# Fitting a minibinder to a Caudoviricetes helix-turn-helix DNA binding domain protein

The surface this binder covers is almost entirely helical: a stretch of leucines and isoleucines, a pair of exposed glycines, and a scattering of arginines and glutamates. It belongs to a helix-turn-helix DNA binding domain protein from Caudoviricetes, and the binder is an 80-residue miniprotein with three helices.

Target sequence: MSVADEAKAAAEAEYPLATEASVSVEASVARMRRVPFAHGYQAGRLRGGIARTREIIELIQEEAPGLAIYIDRVLAERHPEEIGLVNAEVRS

Starting binder: MRRLIRRLREKKEEYKKLPPEMAEFLAKIINAIIKFLEKAMSLGSSPADRREIERERNKMLKEIGKILDDYEKLGMPGSQ

Backbone model:
């Protein structure tokens, strides 16, 4: 739970809901909870795709190891093992 | 390297079972590799042909990089 979430909860306790204010606060809380879930789902799908590209590289390595090295470098430059975890942490 | 191309096409068919955006991503990767392999098979061993193969390899690597960049955008929330 972020400091912003705590501040919003405290403000609600002091000022009972007005119609327009409560709609804005409720939308903000729902948006915050959805963001972590969406990041986790997208990060998991990204990691699944990266794992499958390793299968492709391994297949190429069996037949053309020189080519596999070049392709592996492209992946390693863009996708250190933390790329999916970094995306989830940065947005949360 | 027709065996490698055949194996890559078979893998592409296997990946069709995956979620559509993953299947499309993997198919694009495989297609870029096959395109290079087919071009490389059409060339010989002359110095000019070796330079052309290197150019085509570099084109394939850049294309794979773009496909990776586009796929990463699907993993990034809320950005334009």

All structures and outcomes here are computed, so each verdict on binding is a prediction rather than a measurement. Every step makes substitutions in the best design so far, called the reference. Residues are the binder's unless marked as the target's.

## 1. R7M, L18F, L26I

With R7M, L18F and L26I, the modelled interface is about the same. In helix 1, Met7 still lies against target Leu59 but cannot make arginine's salt bridges to target Glu62 and Glu63. Phe18 in the loop and Ile26 in helix 2 both stay on target Arg52, though Ile26 lets go of target Thr53. The Arg7 bridges seem dispensable in this combination, and the starting design remains the reference.

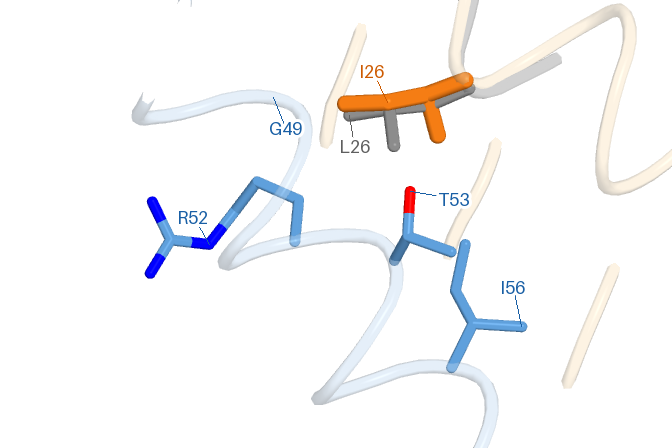
L26I beside target Gly49, Arg52, Thr53 and Ile56, with the old side chain gray, the new one orange and target residues blue. Each close-up shows one of several predicted models, with close polar atoms joined by dashes; the description keeps to bonds found in a majority of the models.

## 2. R3M, E21K

R3M and E21K make no real difference to the modelled interface and are not kept. Met3 only grazes target Glu63, where Arg3 forms a salt bridge. In helix 2, reversing the charge of Glu21 ends its pairing with target Arg45. Neither ion pair looks essential, perhaps because water competes well for such charges.

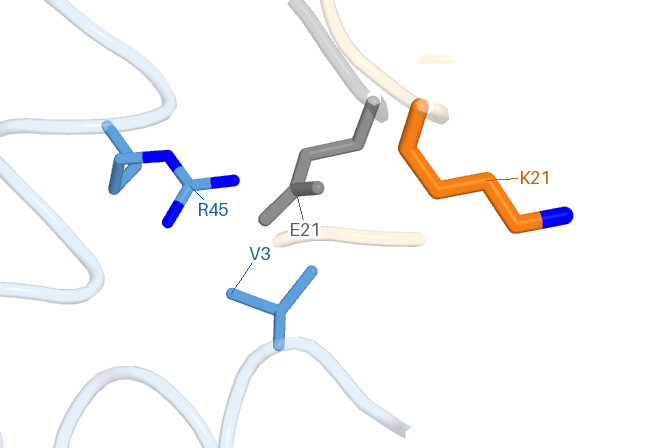
E21K with target Val3 and Arg45.

## 3. M1I, M60N

The modelled interface deteriorates with M1I and M60N, so both are dropped. The variant cannot be placed reliably on the target. In the reference, Met1 has no stable partner, while Met60 in helix 3 rests on target Leu67 and Ile71. A short polar amide facing those hydrocarbons is the likelier cause, though the two changes are not separated.

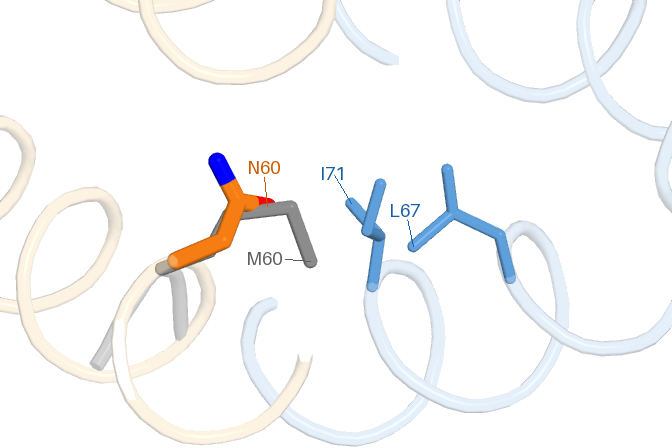
M60N with target Leu67 and Ile71.

## 4. K11R, Y15F, Y71F

After K11R, Y15F and Y71F, the modelled interface holds level and the reference stands. In helix 1, Arg11 gains a salt bridge to target Glu55, which Lys11 hardly reaches. Phe15 gives up tyrosine's hydrogen bonds but keeps its ring on target Arg52 and Ile56. Phe71 in helix 3 likewise loses a hydrogen bond to the target Arg45 backbone while staying on target Leu46 and Gly49. Either the hydroxyls matter little or the new bridge offsets their loss.

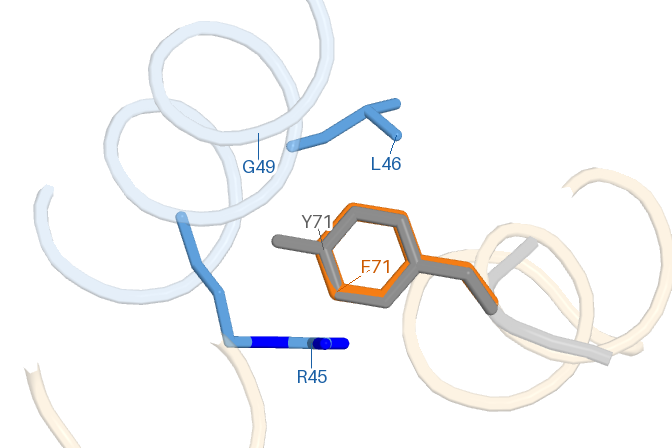
Y71F with target Arg45, Leu46 and Gly49, the old binder laid onto the new pose.

## 5. Y15E, M22N, L61E

Y15E, M22N and L61E leave the modelled interface much as it is, and none is adopted. Glu15 trades the ring's contacts for a negative charge near target Glu55. Asn22 in helix 2 merely brushes target Arg45, Gly48 and Gly49, which methionine covers. In helix 3, Glu61 loses target Ile71 but hydrogen-bonds to target Tyr70. These changes look costly on balance, and the contacts do not explain why they are tolerated.

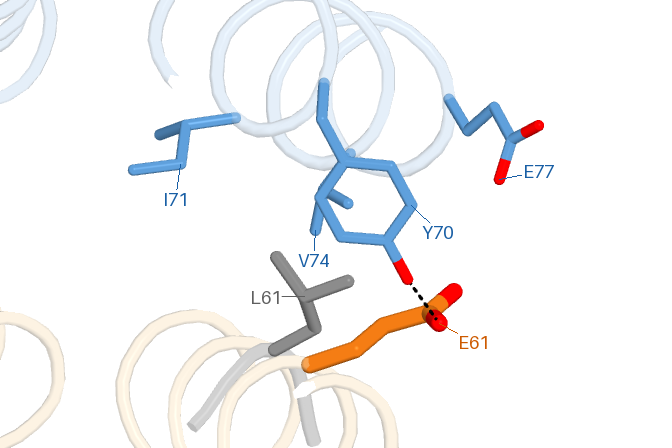
L61E with target Tyr70, Ile71, Val74 and Glu77.

## 6. L4K, E21D

L4K and E21D improve the modelled interface and form the new reference. Lys4 leaves leucine's place on target Leu59 and Ile60, touching target Ala64 and pairing with target Glu63. The shorter Asp21 preserves the salt bridge to target Arg45 and adds packing against it and target Val3, despite approaching the like charge of target Glu6. Either substitution could account for the gain.

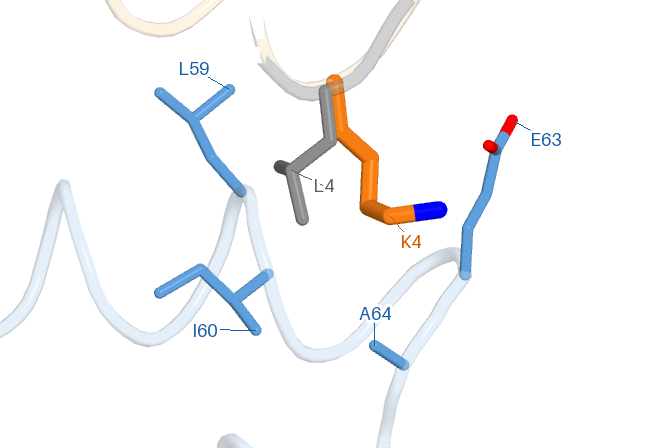
L4K with target Leu59, Ile60, Glu63 and Ala64.

## 7. K4R, K11H

With K4R and K11H, the modelled interface deteriorates sharply, and both are discarded. No dependable pose emerges. In the reference, Lys4 pairs with target Glu63 and Lys11 with target Glu55. Histidine is shorter and mostly neutral, so it may fail to replace Lys11, while arginine keeps the charge but changes its shape. Those contacts alone hardly explain so large a drop.

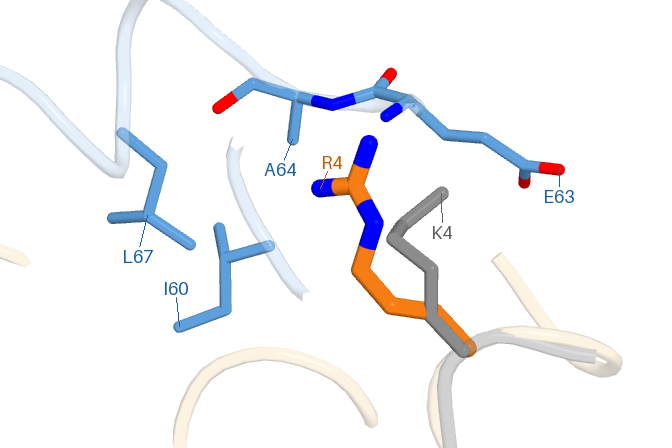
K4R with target Ile60, Glu63, Ala64 and Leu67, the variant laid onto the earlier design's pose.

## 8. L26W, I30L, G75N

L26W, I30L and G75N cause a large deterioration of the modelled interface, leaving the reference in place. The variant's pose is uncertain. In the reference, Leu26 and Ile30 of helix 2 sit on target Arg52 and Ile56 respectively, and Gly75 at the end of helix 3 skims target Gln42, Ala43 and Leu46. Crowding by tryptophan is plausible, but the altered branching at 30 or the amide at 75 could also contribute.

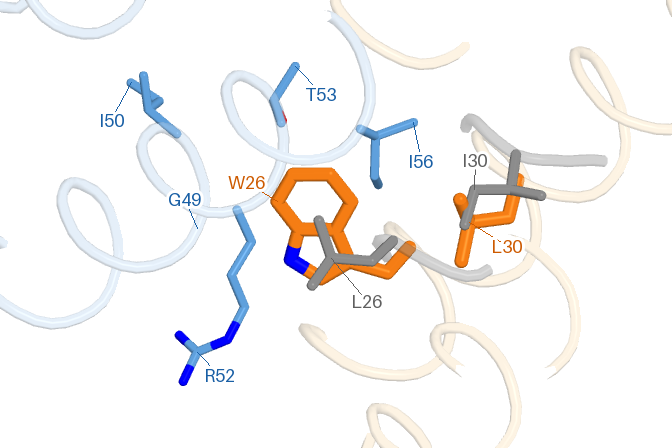
L26W and I30L with target Gly49, Ile50, Arg52, Thr53 and Ile56.

## 9. K4L, E38K, D69S

K4L, E38K and D69S improve the modelled interface, and all are carried forward. The restored Leu4 exchanges lysine's salt bridge for hydrophobic contact with target Ile60. Lys38 in helix 2, like the glutamate it replaces, has no regular target partner. In helix 3, Ser69 hydrogen-bonds to target Arg78, whose salt bridge passes from Asp69 to Glu72. The credit cannot be divided, but Lys4 is evidently unnecessary in this background.

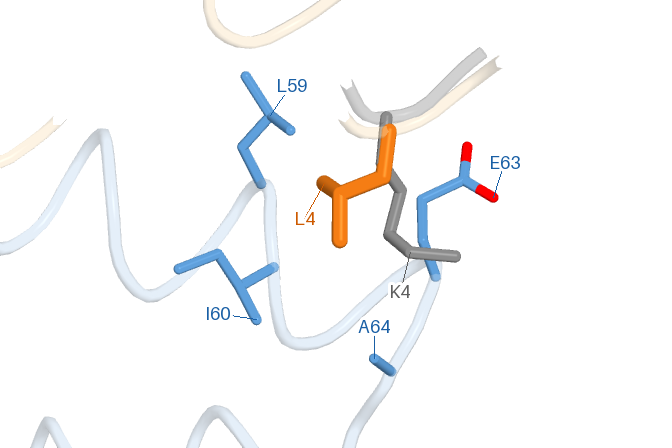
K4L with target Leu59, Ile60, Glu63 and Ala64.

## 10. L8V, G75V

With L8V and G75V, the modelled interface improves greatly, and this becomes the reference. Val8 in helix 1 largely withdraws from target Leu59. Val75 fills space that glycine leaves empty, nestling against target Val3, Gln42, Arg45 and Leu46, with a backbone hydrogen bond to that glutamine. Neighbouring Met76 also settles onto target Gln42. The added packing makes Val75 the probable source of the gain, although it is not tested alone.

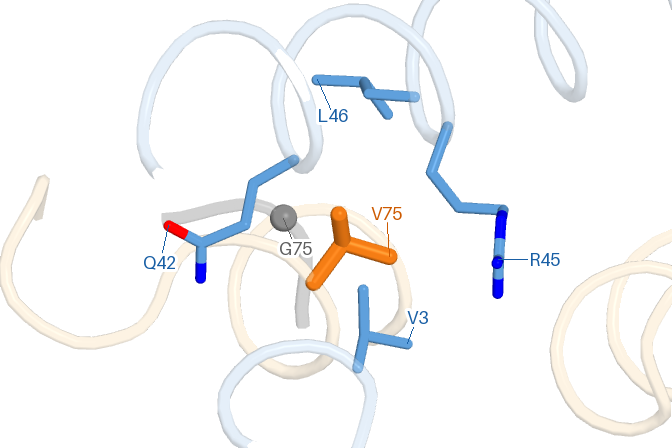
G75V with target Val3, Gln42, Arg45 and Leu46.

## 11. L26F, E72L

L26F and E72L make the modelled interface deteriorate badly, so neither is kept. Phe26 spreads beyond target Arg52 to target Gly49, Thr53 and Ile56, while Met22 and Phe25 lose their hold on that glycine. Leu72 still touches target His79 but forfeits the hydrogen bond to it, the salt bridge to target Arg78 and contact with target Leu46. Both the displaced neighbours and the lost polar bonds may be to blame.

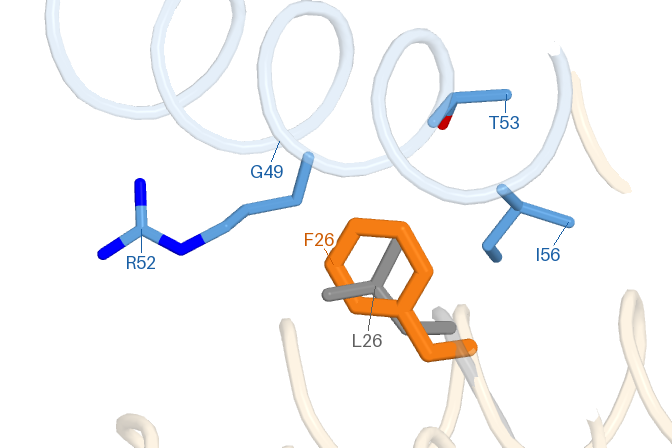
L26F with target Gly49, Arg52, Thr53 and Ile56.

## 12. I33L, P77V

Following I33L and P77V, the modelled interface is essentially unchanged, and the reference stays. Leu33 in helix 2 keeps target Ile60 but loses target Ile71. In the tail, Val77 makes a backbone hydrogen bond to target Gln42, which proline only grazes. The effects may be small, or they may cancel.

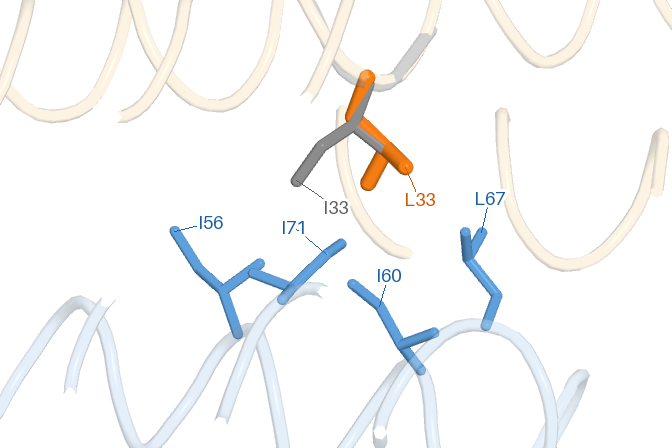
I33L with target Ile56, Ile60, Leu67 and Ile71.

## 13. D21S, I33Q

D21S and I33Q bring a steep deterioration of the modelled interface and are rejected. There is no trustworthy pose to inspect. Serine cannot reproduce the salt bridge from Asp21 to target Arg45, and glutamine puts a polar group where Ile33 meets target Ile60 and Ile71. Since step 2 tolerates losing the bridge at 21, Gln33 is the stronger suspect.

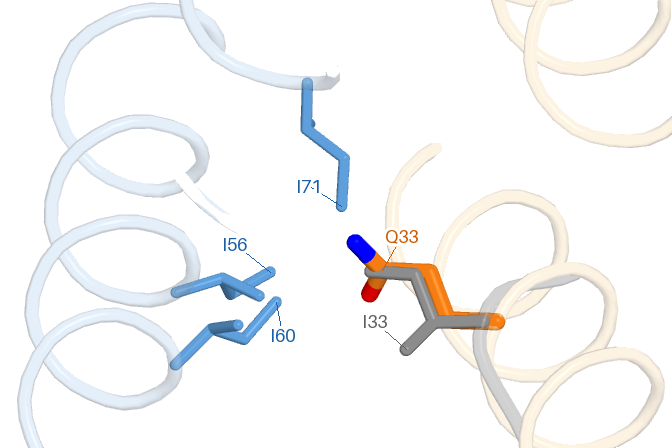
I33Q with target Ile56, Ile60 and Ile71, the variant laid onto the earlier design's pose.

## 14. L26I, L68K

Under L26I and L68K, the modelled interface deteriorates, and the reference is retained. Ile26 keeps leucine's contact with target Arg52 and is tolerated in step 1, which points toward position 68 in helix 3. Lys68 stays on target Leu75 and finds backbone hydrogen bonds, but loses leucine's packing against target Arg78. Glu72 also loses its bonds to target Arg78 and His79. A positive charge near that arginine may unsettle this patch.

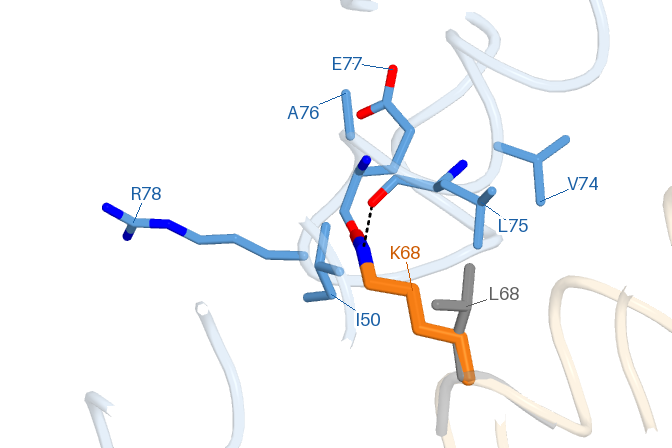
L68K with target Val74, Leu75, Glu77 and Arg78.

## 15. P19N, L26F, L68I

P19N, L26F and L68I together make the modelled interface deteriorate, and none is kept. Asn19 in the loop touches target Arg45 just as proline does. Phe26 again broadens its contacts, while Met22 comes off target Gly48 and Gly49. Ile68 holds target Arg78 but loses target Leu75. The recurring displacement of Met22 suggests that a ring at 26 is too bulky, though the lost packing at 68 may matter too.

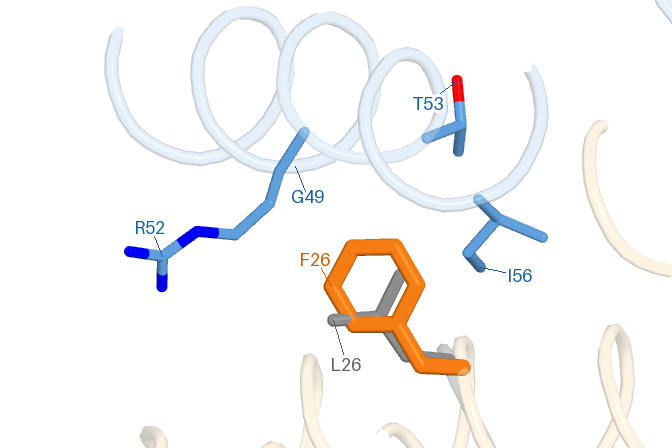
L26F among target Gly49, Arg52, Thr53 and Ile56.

## 16. F25Y, M60W

When F25Y and M60W go in, the modelled interface deteriorates, so both are set aside. Tyr25 in helix 2 stays over target Gly49 and adds a hydrogen bond to target Thr53. Trp60 reaches target Leu67 as well as methionine's partner, target Ile71, but Ile64 loses that isoleucine. The added bulk or the cost of burying a hydroxyl may outweigh the new contacts.

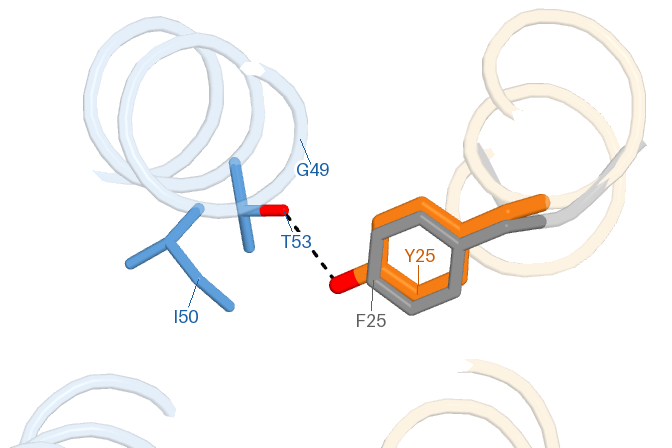
F25Y with target Gly49, Ile50 and Thr53.

## 17. L61Y, E72F, V75Q

With L61Y, E72F and V75Q, the modelled interface deteriorates severely, and the reference holds. Tyr61 gives up target Ile71 and hydrogen-bonds to target Glu77. Phe72 lies against target Leu46, His79 and Pro80 but lacks glutamate's polar bonds. Gln75 keeps most of valine's contacts, yet Met76 comes away from target Gln42 and Ala43. The parallel with step 11 suggests that losing Glu72 contributes.

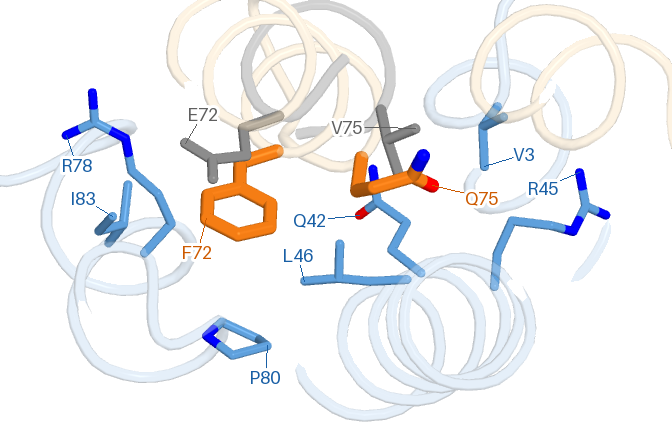
V75Q and E72F with target Val3, Gln42, Arg45, Leu46, Arg78 and Pro80.

## The resulting design

The best design is the one from step 10, whose predicted interface is confident and far better than the starting one. It carries L8V, E21D, E38K, D69S and G75V, with position 4 back at leucine.

Final binder: MRRLIRRVREKKEEYKKLPPDMAEFLAKIINAIIKFLKKAMSLGSSPADRREIERERNKMLKEIGKILSDYEKLVMPGSQ

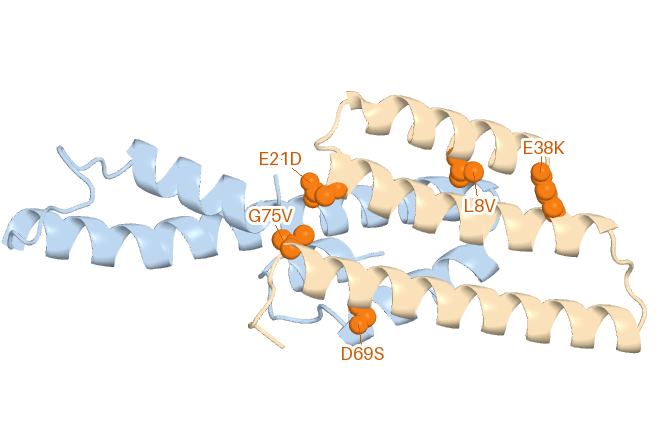
The whole final complex, with the target pale blue, the binder pale orange and side chains that differ from the start as orange spheres.

## What this target wants from a binder

The predictions favor a hydrophobic centre, with Leu4, Ile30, Ile33, Phe36, Met60 and Ile64 facing target Ile56, Ile60, Leu67 and Ile71. Leucine or isoleucine appears to suit both 26 and 33.

Toward the end of helix 3, they favor Leu68 on target Leu75 and Arg78, a glutamate at 72 to engage target Arg78 and His79, and a compact hydrophobic residue such as valine at 75, against target Val3, Gln42, Arg45 and Leu46. Positions 3, 7, 15, 22 and 61 seem more forgiving, at least in the starting design.

Because substitutions always come in groups, each single-position lesson is an inference. With that caution, the predictions favor avoiding polar amides at 33 and 60, aromatic rings at 26, lysine at 68, hydrophobic replacements for Glu72, and the pairs K4R with K11H and F25Y with M60W. Extra contacts from a larger side chain tend not to help the modelled interface when its neighbours lose theirs.